The target is a GCN5-related N-acetyltransferase from Eubacteriales.

Target sequence: MNIKLVHTISVEDYNDLRSGVGWETLENEQAQRGIENTYYLVAAIKDERTIGLTRVISDGGYIALIADVIVNPDYQGQGIGKMLVEDALTFIETHLGKDELMVMVNLMAAKGKEKFYEKCGLRVRPNNEAGAGMCLYFNKK

Starting binder sequence: GEEIERRLEKLKEEVSSSDINFEEAEKLFFEFMDLQAEFNQQIGGRDPELKAKFKELKKAFHKKMLIILKREQKQ

Predicted starting complex, target first:
């Protein structure tokens, strides 16, 4: 019982998690807007520290994006990422997929994490039915 | 609409209480998320005023839950 799931995060902790895995920190107001407009957020607390995060971005319709799957490097390898992703998937199924409504769940896996997400039930792209994911950055430092 | 709006106002009052703890706030948060799902399914974007009220209350939940977390960590 040493991990507590909560549904908010401070901008400071969010950027600390990002920098801890080598990602750029975000401007405070941009990070705050993202946190406040996230459809569903779950963070992991251990030893009174925020050690992990994920976010579900959606408009409440049929599409959900799982983003910002981050676990503090000192706490990796302990199943925390799986716990966070499975919590998000359960939430999506029960709230967006209520009454057997179809929901498409997307994410962009970090390089080398494809098998992790396959074990959570997602399918890698490209495949026989779908093309690759696509991304673009504006103003990346 | 009117029933969903009444339930939303009740949640707004409950989350505003200064003495709720983390467990009470989490329970109210999931009640809010359930109500938002009902709103999305029954009304969606056809009531922009009510949609804005959901958005404002969600922001208030995030702020309140963060205050409660910090309070419990500062003992």
């Amino acid at each position: 019982m040493n991990i507590k799931l909560v549904h908010t995060i401070s901008v400071e902790d969010y950027n600390d998690l990002r920098s801890g895995v080598g990602w750029e920190t975000l401007e405070n107001e941009q990070a705050q807007r993202g946190i406040e407009n996230t459809y569903y957020l779950v963070a992991a607390i251990k030893d009174e520290r925020t050690i992990g995060l994920t976010r579900v971005i959606s408009d409440g319709g049929y599409i959900a994006l799982i983003a910002d799957v981050i676990v503090n490097p000192d706490y990796q390898g302990q199943g925390i990422g799986k716990m966070l992703v499975e919590d998000a998937l359960t939430f999506i199924e029960t709230h967006l997929g209520k009454d057997e409504l179809m929901v498409m769940v997307n994410l962009m896996a970090a390089k080398g994490k494809e098998k992790f997400y396959e074990k959570c039930g997602l399918r890698v792209r490209p495949n026989n039915e779908a093309g690759a994911g696509m991304c673009l950055y504006f103003n990346k430092k | 609409g009117e029933e969903i709006e009444r339930r939303l106002e009740k949640l707004k009052e409950e989350v505003s209480s200064s003495d709720i703890n983390f467990e009470e706030a989490e329970k109210l948060f999931f009640e809010f998320m359930d109500l938002q799902a009902e709103f999305n399914q029954q009304i969606g974007g056809r009531d922009p005023e009510l949609k804005a009220k959901f958005k404002e209350l969600k922001k208030a939940f995030h702020k309140k839950m963060l205050i409660i977390l910090k309070r419990e960590q500062k003992q």

All structures and changes in binding described here are computational predictions, not experimental observations.

## Step 1: Met33Phe

Met33, in the binder's second helix, packs against the target's Tyr39 and Phe91. With phenylalanine there, the design is a poorer predicted binder than the starting sequence. The ring keeps both partners and adds target Tyr40, but the binder's Phe29 loses Tyr40 and its Phe30 loses Phe91. A rigid ring probably crowds neighbours that flexible methionine accommodates.

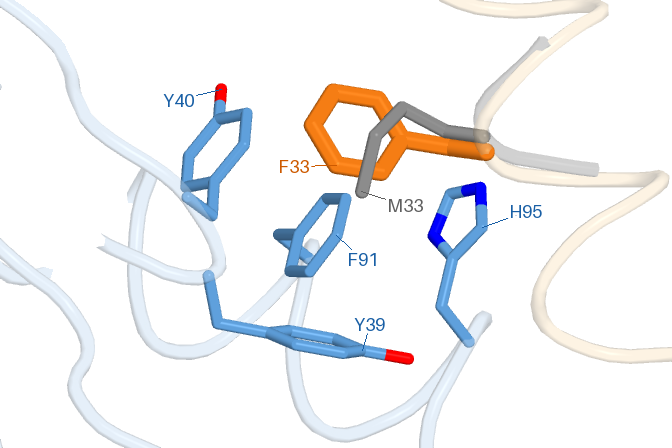
Met33Phe, with the old side chain in gray, the new one in orange, and target Tyr39, Tyr40, Phe91 and His95 in blue. In every panel, a dashed line is a polar contact in that particular model; the text goes by what most predictions agree on, which may be fewer bonds.

## Step 2: Glu38Asp

Glu38, further along the second helix, has no lasting contact with the target. Shortening it to aspartate gives a better predicted binder, which becomes the running best. Asp38 forms a salt bridge with target Lys98, and the binder's Gln36 and Asn40 now engage target Tyr39. The charge is unchanged, so the benefit probably lies in how the shorter side chain positions its carboxylate.

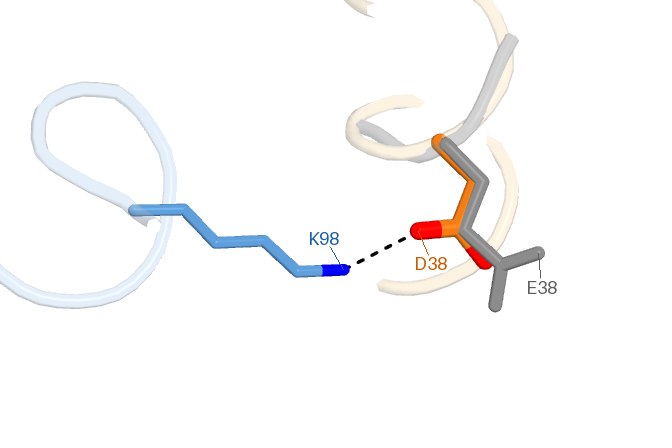
Glu38Asp, shown with target Lys98.

## Step 3: Leu69Trp

Leu69, in the binder's third helix, rests on Val6 in a target strand. The tryptophan variant is a far poorer predicted binder than the running best. Trp69 reaches target Lys4 and Ile45 as well as Val6, yet the distant contacts of binder Gln36 and Asn40 with target Tyr39 disappear. The bulky indole may shift how the whole binder sits.

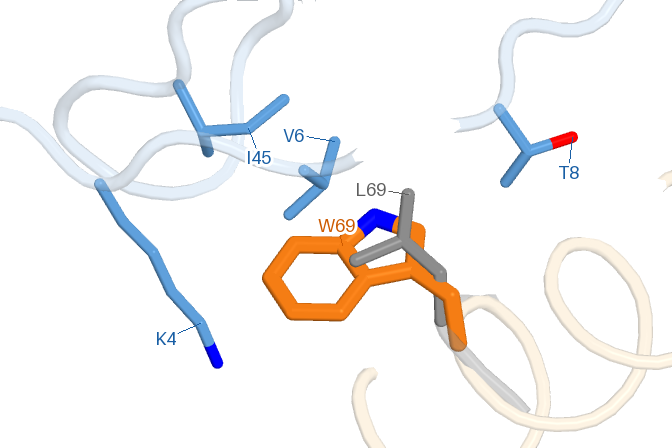
Leu69Trp beside target Lys4, Val6, Thr8 and Ile45.

## Step 4: Phe29Trp

The binder's Phe29 lies against both His7 and Tyr40 of the target. Enlarging it to tryptophan makes a poorer predicted binder. Trp29 retains only His7, while binder Met65 loses that histidine and binder His62 loses its backbone hydrogen bond to target Thr8. The space seems to fit a single ring better than a fused pair.

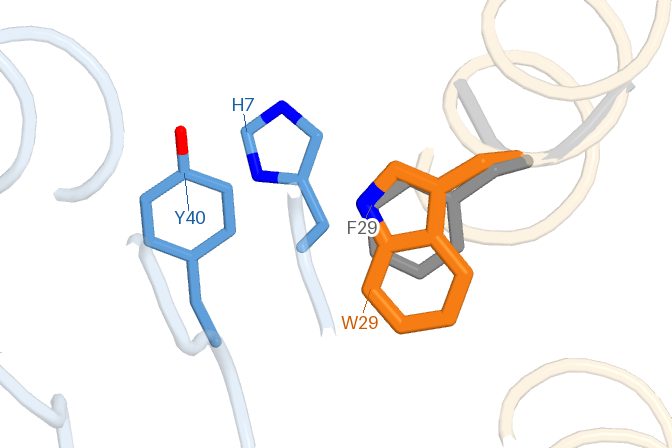
Phe29Trp with target His7 and Tyr40.

## Step 5: Lys58Gly

From the third helix, Lys58 donates a hydrogen bond to the backbone of target Tyr39. The design with glycine is a poorer predicted binder. Gly58 makes no persistent contact, and binder Gln36 no longer packs on Tyr39. Losing the hydrogen bond is a likely cause, and glycine may also weaken the helix.

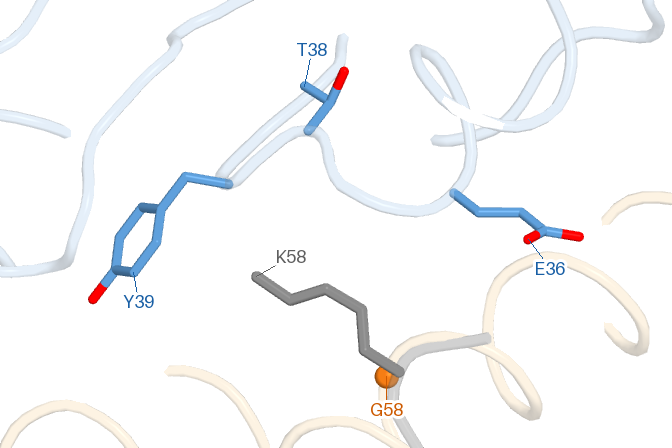
Lys58Gly near target Glu36, Thr38 and Tyr39.

## Step 6: Lys59Arg + His62Tyr

Both positions lie in the third helix. Lys59 leans on target Glu36, while His62 hydrogen-bonds to the backbone of target His7 and, through its own backbone, to Thr8. Together the substitutions yield a better predicted binder, and both pass into the running best.

Arg59 keeps Glu36 and adds a hydrogen bond to target Asn37. Tyr62 retains the Thr8 bond, packs against target Glu36 and Leu41, and hydrogen-bonds to the backbone of Thr38 and Tyr39. Elsewhere, binder Glu26 bonds to target His7, and binder Lys70 pairs with target Asp13. Longer reach to polar partners plausibly helps, though this step cannot apportion the credit between the two substitutions.

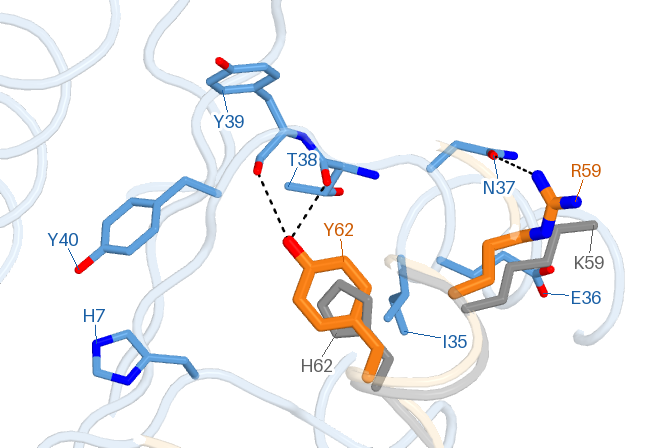
Lys59Arg + His62Tyr with target His7 and the stretch from Ile35 to Tyr40.

## Step 7: Leu66Ile

Leu66, one helical turn beyond Tyr62, covers the target loop residues Thr8, Ile9 and Ser10. Its isomer isoleucine produces a far poorer predicted binder. Ile66 touches the same residues, and binder Lys63 even gains a salt bridge to target Glu36, so the contacts do not explain the drop. Branching next to the backbone may suit the helix or the local fit less well.

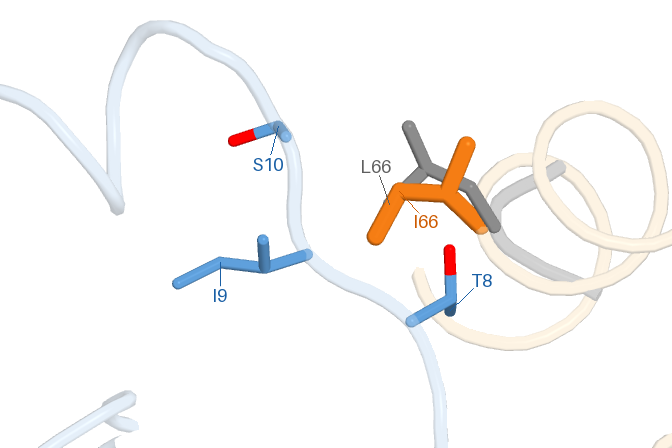
Leu66Ile against target Thr8, Ile9 and Ser10.

## Step 8: Met33Leu + Lys58Val

In the running best, Met33 still contacts target Tyr39 and Phe91, and Lys58 bonds to the Tyr39 backbone. This pair of substitutions results in a poorer predicted binder. Leu33 trades Tyr39 for Tyr40, and binder Phe30 loses target Phe91, as it does in step 1. Val58 cannot form a side-chain hydrogen bond and only grazes target Glu36 and Thr38. Either substitution, or both, could be responsible.

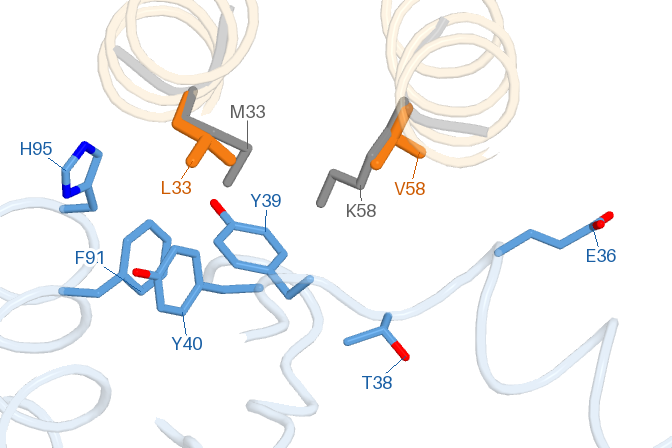
Met33Leu + Lys58Val with target Glu36, Thr38, Tyr39, Tyr40, Phe91 and His95.

## Step 9: Phe22Tyr

Phe22, early in the second helix, sits on Lys4 and Val6 of the target strand. Adding a hydroxyl makes the design a better predicted binder, and Tyr22 joins the running best. The ring gives up Lys4 but stays on Val6, and the residue now hydrogen-bonds to the backbone of target His7. Binder Glu26 loses its own bond to that backbone and packs against the histidine. Tyrosine probably profits from combining nonpolar packing with a polar anchor.

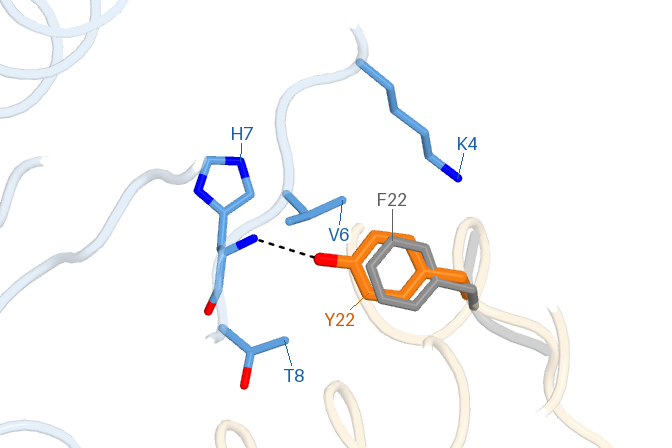
Phe22Tyr alongside target Lys4, Val6, His7 and Thr8.

## Step 10: Arg59Leu

The binder's Arg59 packs on Glu36 and bonds to Asn37, both in a target helix. Leucine here leaves a poorer predicted binder. It preserves the packing but cannot make the hydrogen bond, and binder Gln36 and Asn40 lose contacts with target Tyr39. Nonpolar contact alone appears insufficient on this polar patch.

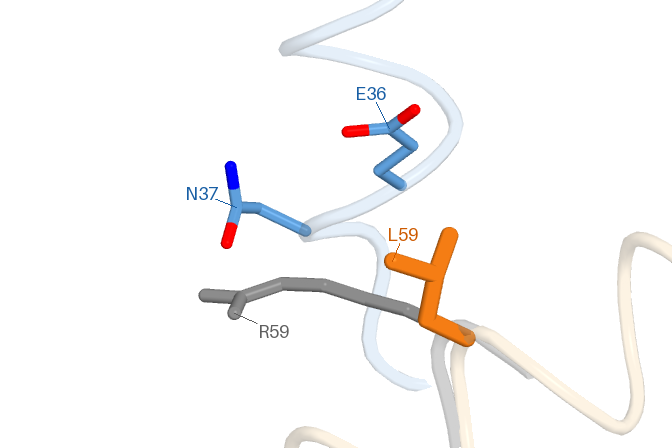
Arg59Leu with target Glu36 and Asn37.

## Step 11: Gln41Glu + Tyr62His

Gln41, in the second helix, packs against and hydrogen-bonds to target Asp99. Tyr62 now contacts target His7, Glu36 and Thr38, and bonds to Thr8 and the backbone of Thr38 and Tyr39. The doubly substituted design is a poorer predicted binder.

Glu41 gains a salt bridge to target Lys98 but brings negative charge close to Asp99. His62 bonds only to His7 and Thr8, and binder Arg59 loses target Asn37. Charge repulsion and the shorter ring are both plausible causes, and they cannot be separated here.

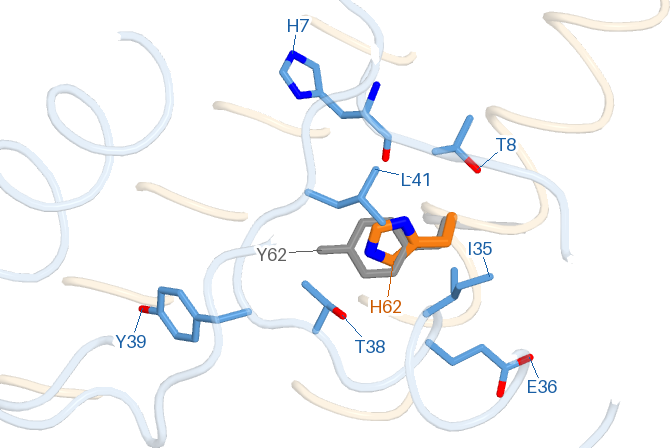
Tyr62His with target His7, Thr8, Ile35, Glu36, Thr38, Tyr39 and Leu41.

## Step 12: Arg59Asp

This substitution reverses the charge of Arg59, the binder's partner for target Glu36 and Asn37. A poorer predicted binder results. Asp59 scarcely reaches Glu36 and makes no bond to Asn37, and binder Gln36 and Asn40 again let go of target Tyr39. Taken with step 10, this suggests a need for a long hydrogen-bond donor. An acid may also be repelled by Glu36.

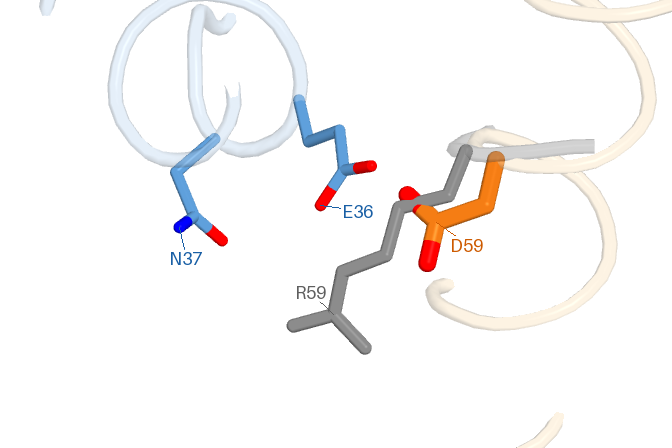
Arg59Asp with target Glu36 and Asn37.

## Step 13: Tyr22Asn

Tyr22 connects the binder to target Val6 and the His7 backbone. The asparagine version is a poorer predicted binder than the running best. Asn22 loses both interactions and merely brushes target Lys4. Although its amide can form hydrogen bonds, it is probably too short to stand in for the tyrosine hydroxyl.

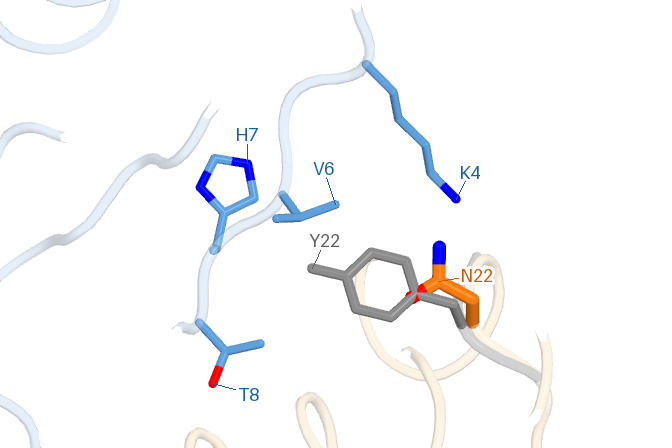
Tyr22Asn near target Lys4, Val6, His7 and Thr8.

## Step 14: Leu69Asn

The binder's Leu69 provides nonpolar cover for target Val6. Exchanging it for asparagine gives a poorer predicted binder. Asn69 makes only glancing contact with target Lys4, Val6 and Ile45. Considered alongside tryptophan in step 3, this points to a site that prefers a hydrophobic side chain of moderate size.

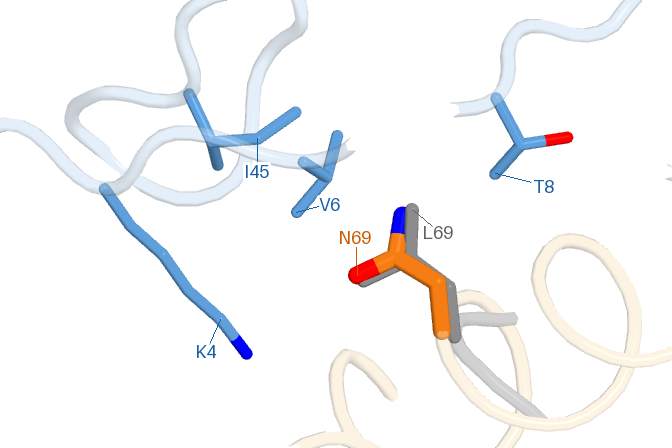
Leu69Asn beside target Lys4, Val6, Thr8 and Ile45.

## Step 15: Tyr22Val + Tyr62Asn

Tyr22 holds target Val6 and the His7 backbone, while Tyr62 spans from target His7 and Thr8 to Glu36, Thr38 and Tyr39. With both replaced, the design is a far poorer predicted binder. Val22 packs only on target Lys4, and Asn62 has just marginal contacts. Binder Glu26, Gln36 and Arg59 also lose hydrogen bonds to the target. The tyrosines may support the surrounding polar network, but their separate shares in this loss are unknown.

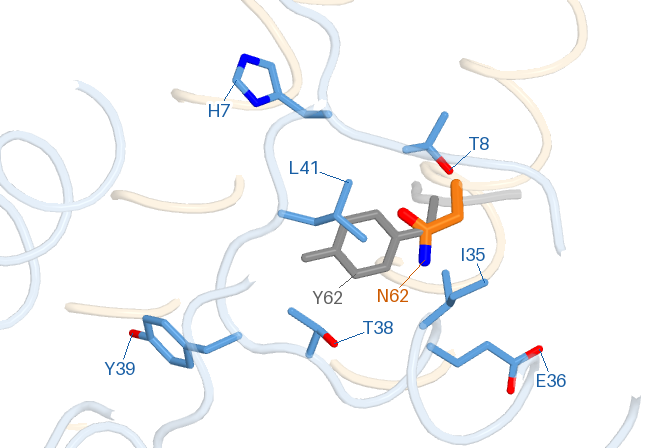
Tyr62Asn with target His7, Thr8, Ile35, Glu36, Thr38, Tyr39 and Leu41.

## Step 16: Leu66Phe

The binder's Leu66 lies across target Thr8, Ile9 and Ser10. Phenylalanine in its place makes for a poorer predicted binder. Phe66 keeps Thr8 and Ser10 and adds a backbone hydrogen bond to Thr8, but it loses Ile9, and binder Lys70 parts from target Asp13. New contacts from binder Gln41 to target Lys98 and Leu101 evidently do not compensate. Since isoleucine also fares worse, leucine's particular shape seems to matter more than hydrophobicity alone.

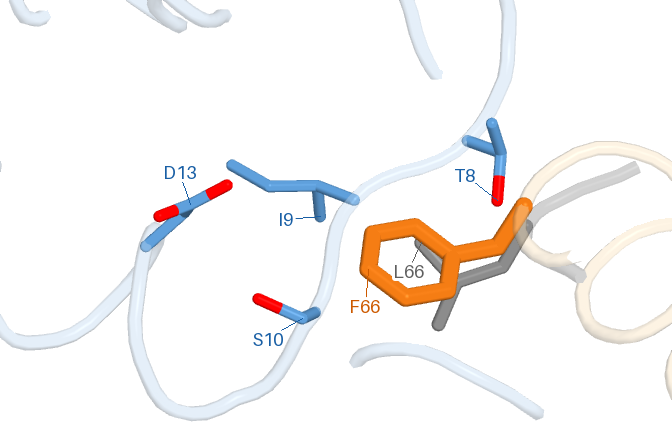
Leu66Phe with target Thr8, Ile9, Ser10 and Asp13.

## The final design

The best design overall is the running best from step 9, carrying Phe22Tyr + Glu38Asp + Lys59Arg + His62Tyr. It is a far better predicted binder than the starting sequence, and its interface is modelled with confidence.

Final binder sequence: GEEIERRLEKLKEEVSSSDINYEEAEKLFFEFMDLQADFNQQIGGRDPELKAKFKELKRAFYKKMLIILKREQKQ

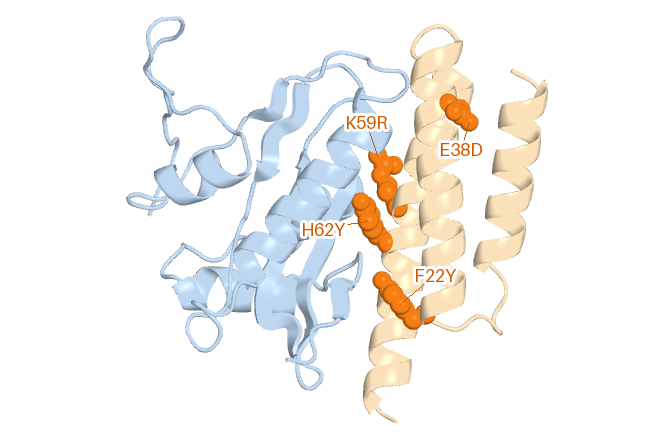
The whole final complex, with the target in pale blue, the binder in pale orange and the side chains that differ from the start as orange spheres.

The predictions favor a closely fitted nonpolar centre on the binder's second and third helices. Phe29, Phe30 and Met33 together cover the target's His7, Tyr39, Tyr40 and Phe91, while Met65, Leu66 and Leu69 follow the target from Val6 to Ser10. Phenylalanine at 29, methionine at 33 and leucine at 66 and 69 are preferred over every alternative tried.

Around this centre, the predictions favor side chains that reach specific polar partners. Tyrosines at binder positions 22 and 62 both pack and hydrogen-bond to the target backbone, although the evidence at 62 comes only from paired substitutions. Long, basic donors suit positions 58 and 59, with lysine bonding to the target's Tyr39 backbone and arginine to its Asn37. Aspartate at binder position 38 pairs with target Lys98.

The changes to avoid, according to the predictions, are larger rings at binder positions 29, 33, 66 and 69, isoleucine at 66, a small polar residue at 69, and short or nonpolar replacements for the hydrogen-bonding residues at 22, 58, 59 and 62. Acidic side chains facing target Glu36 or Asp99 also appear unfavorable, the latter on the evidence of a paired substitution alone.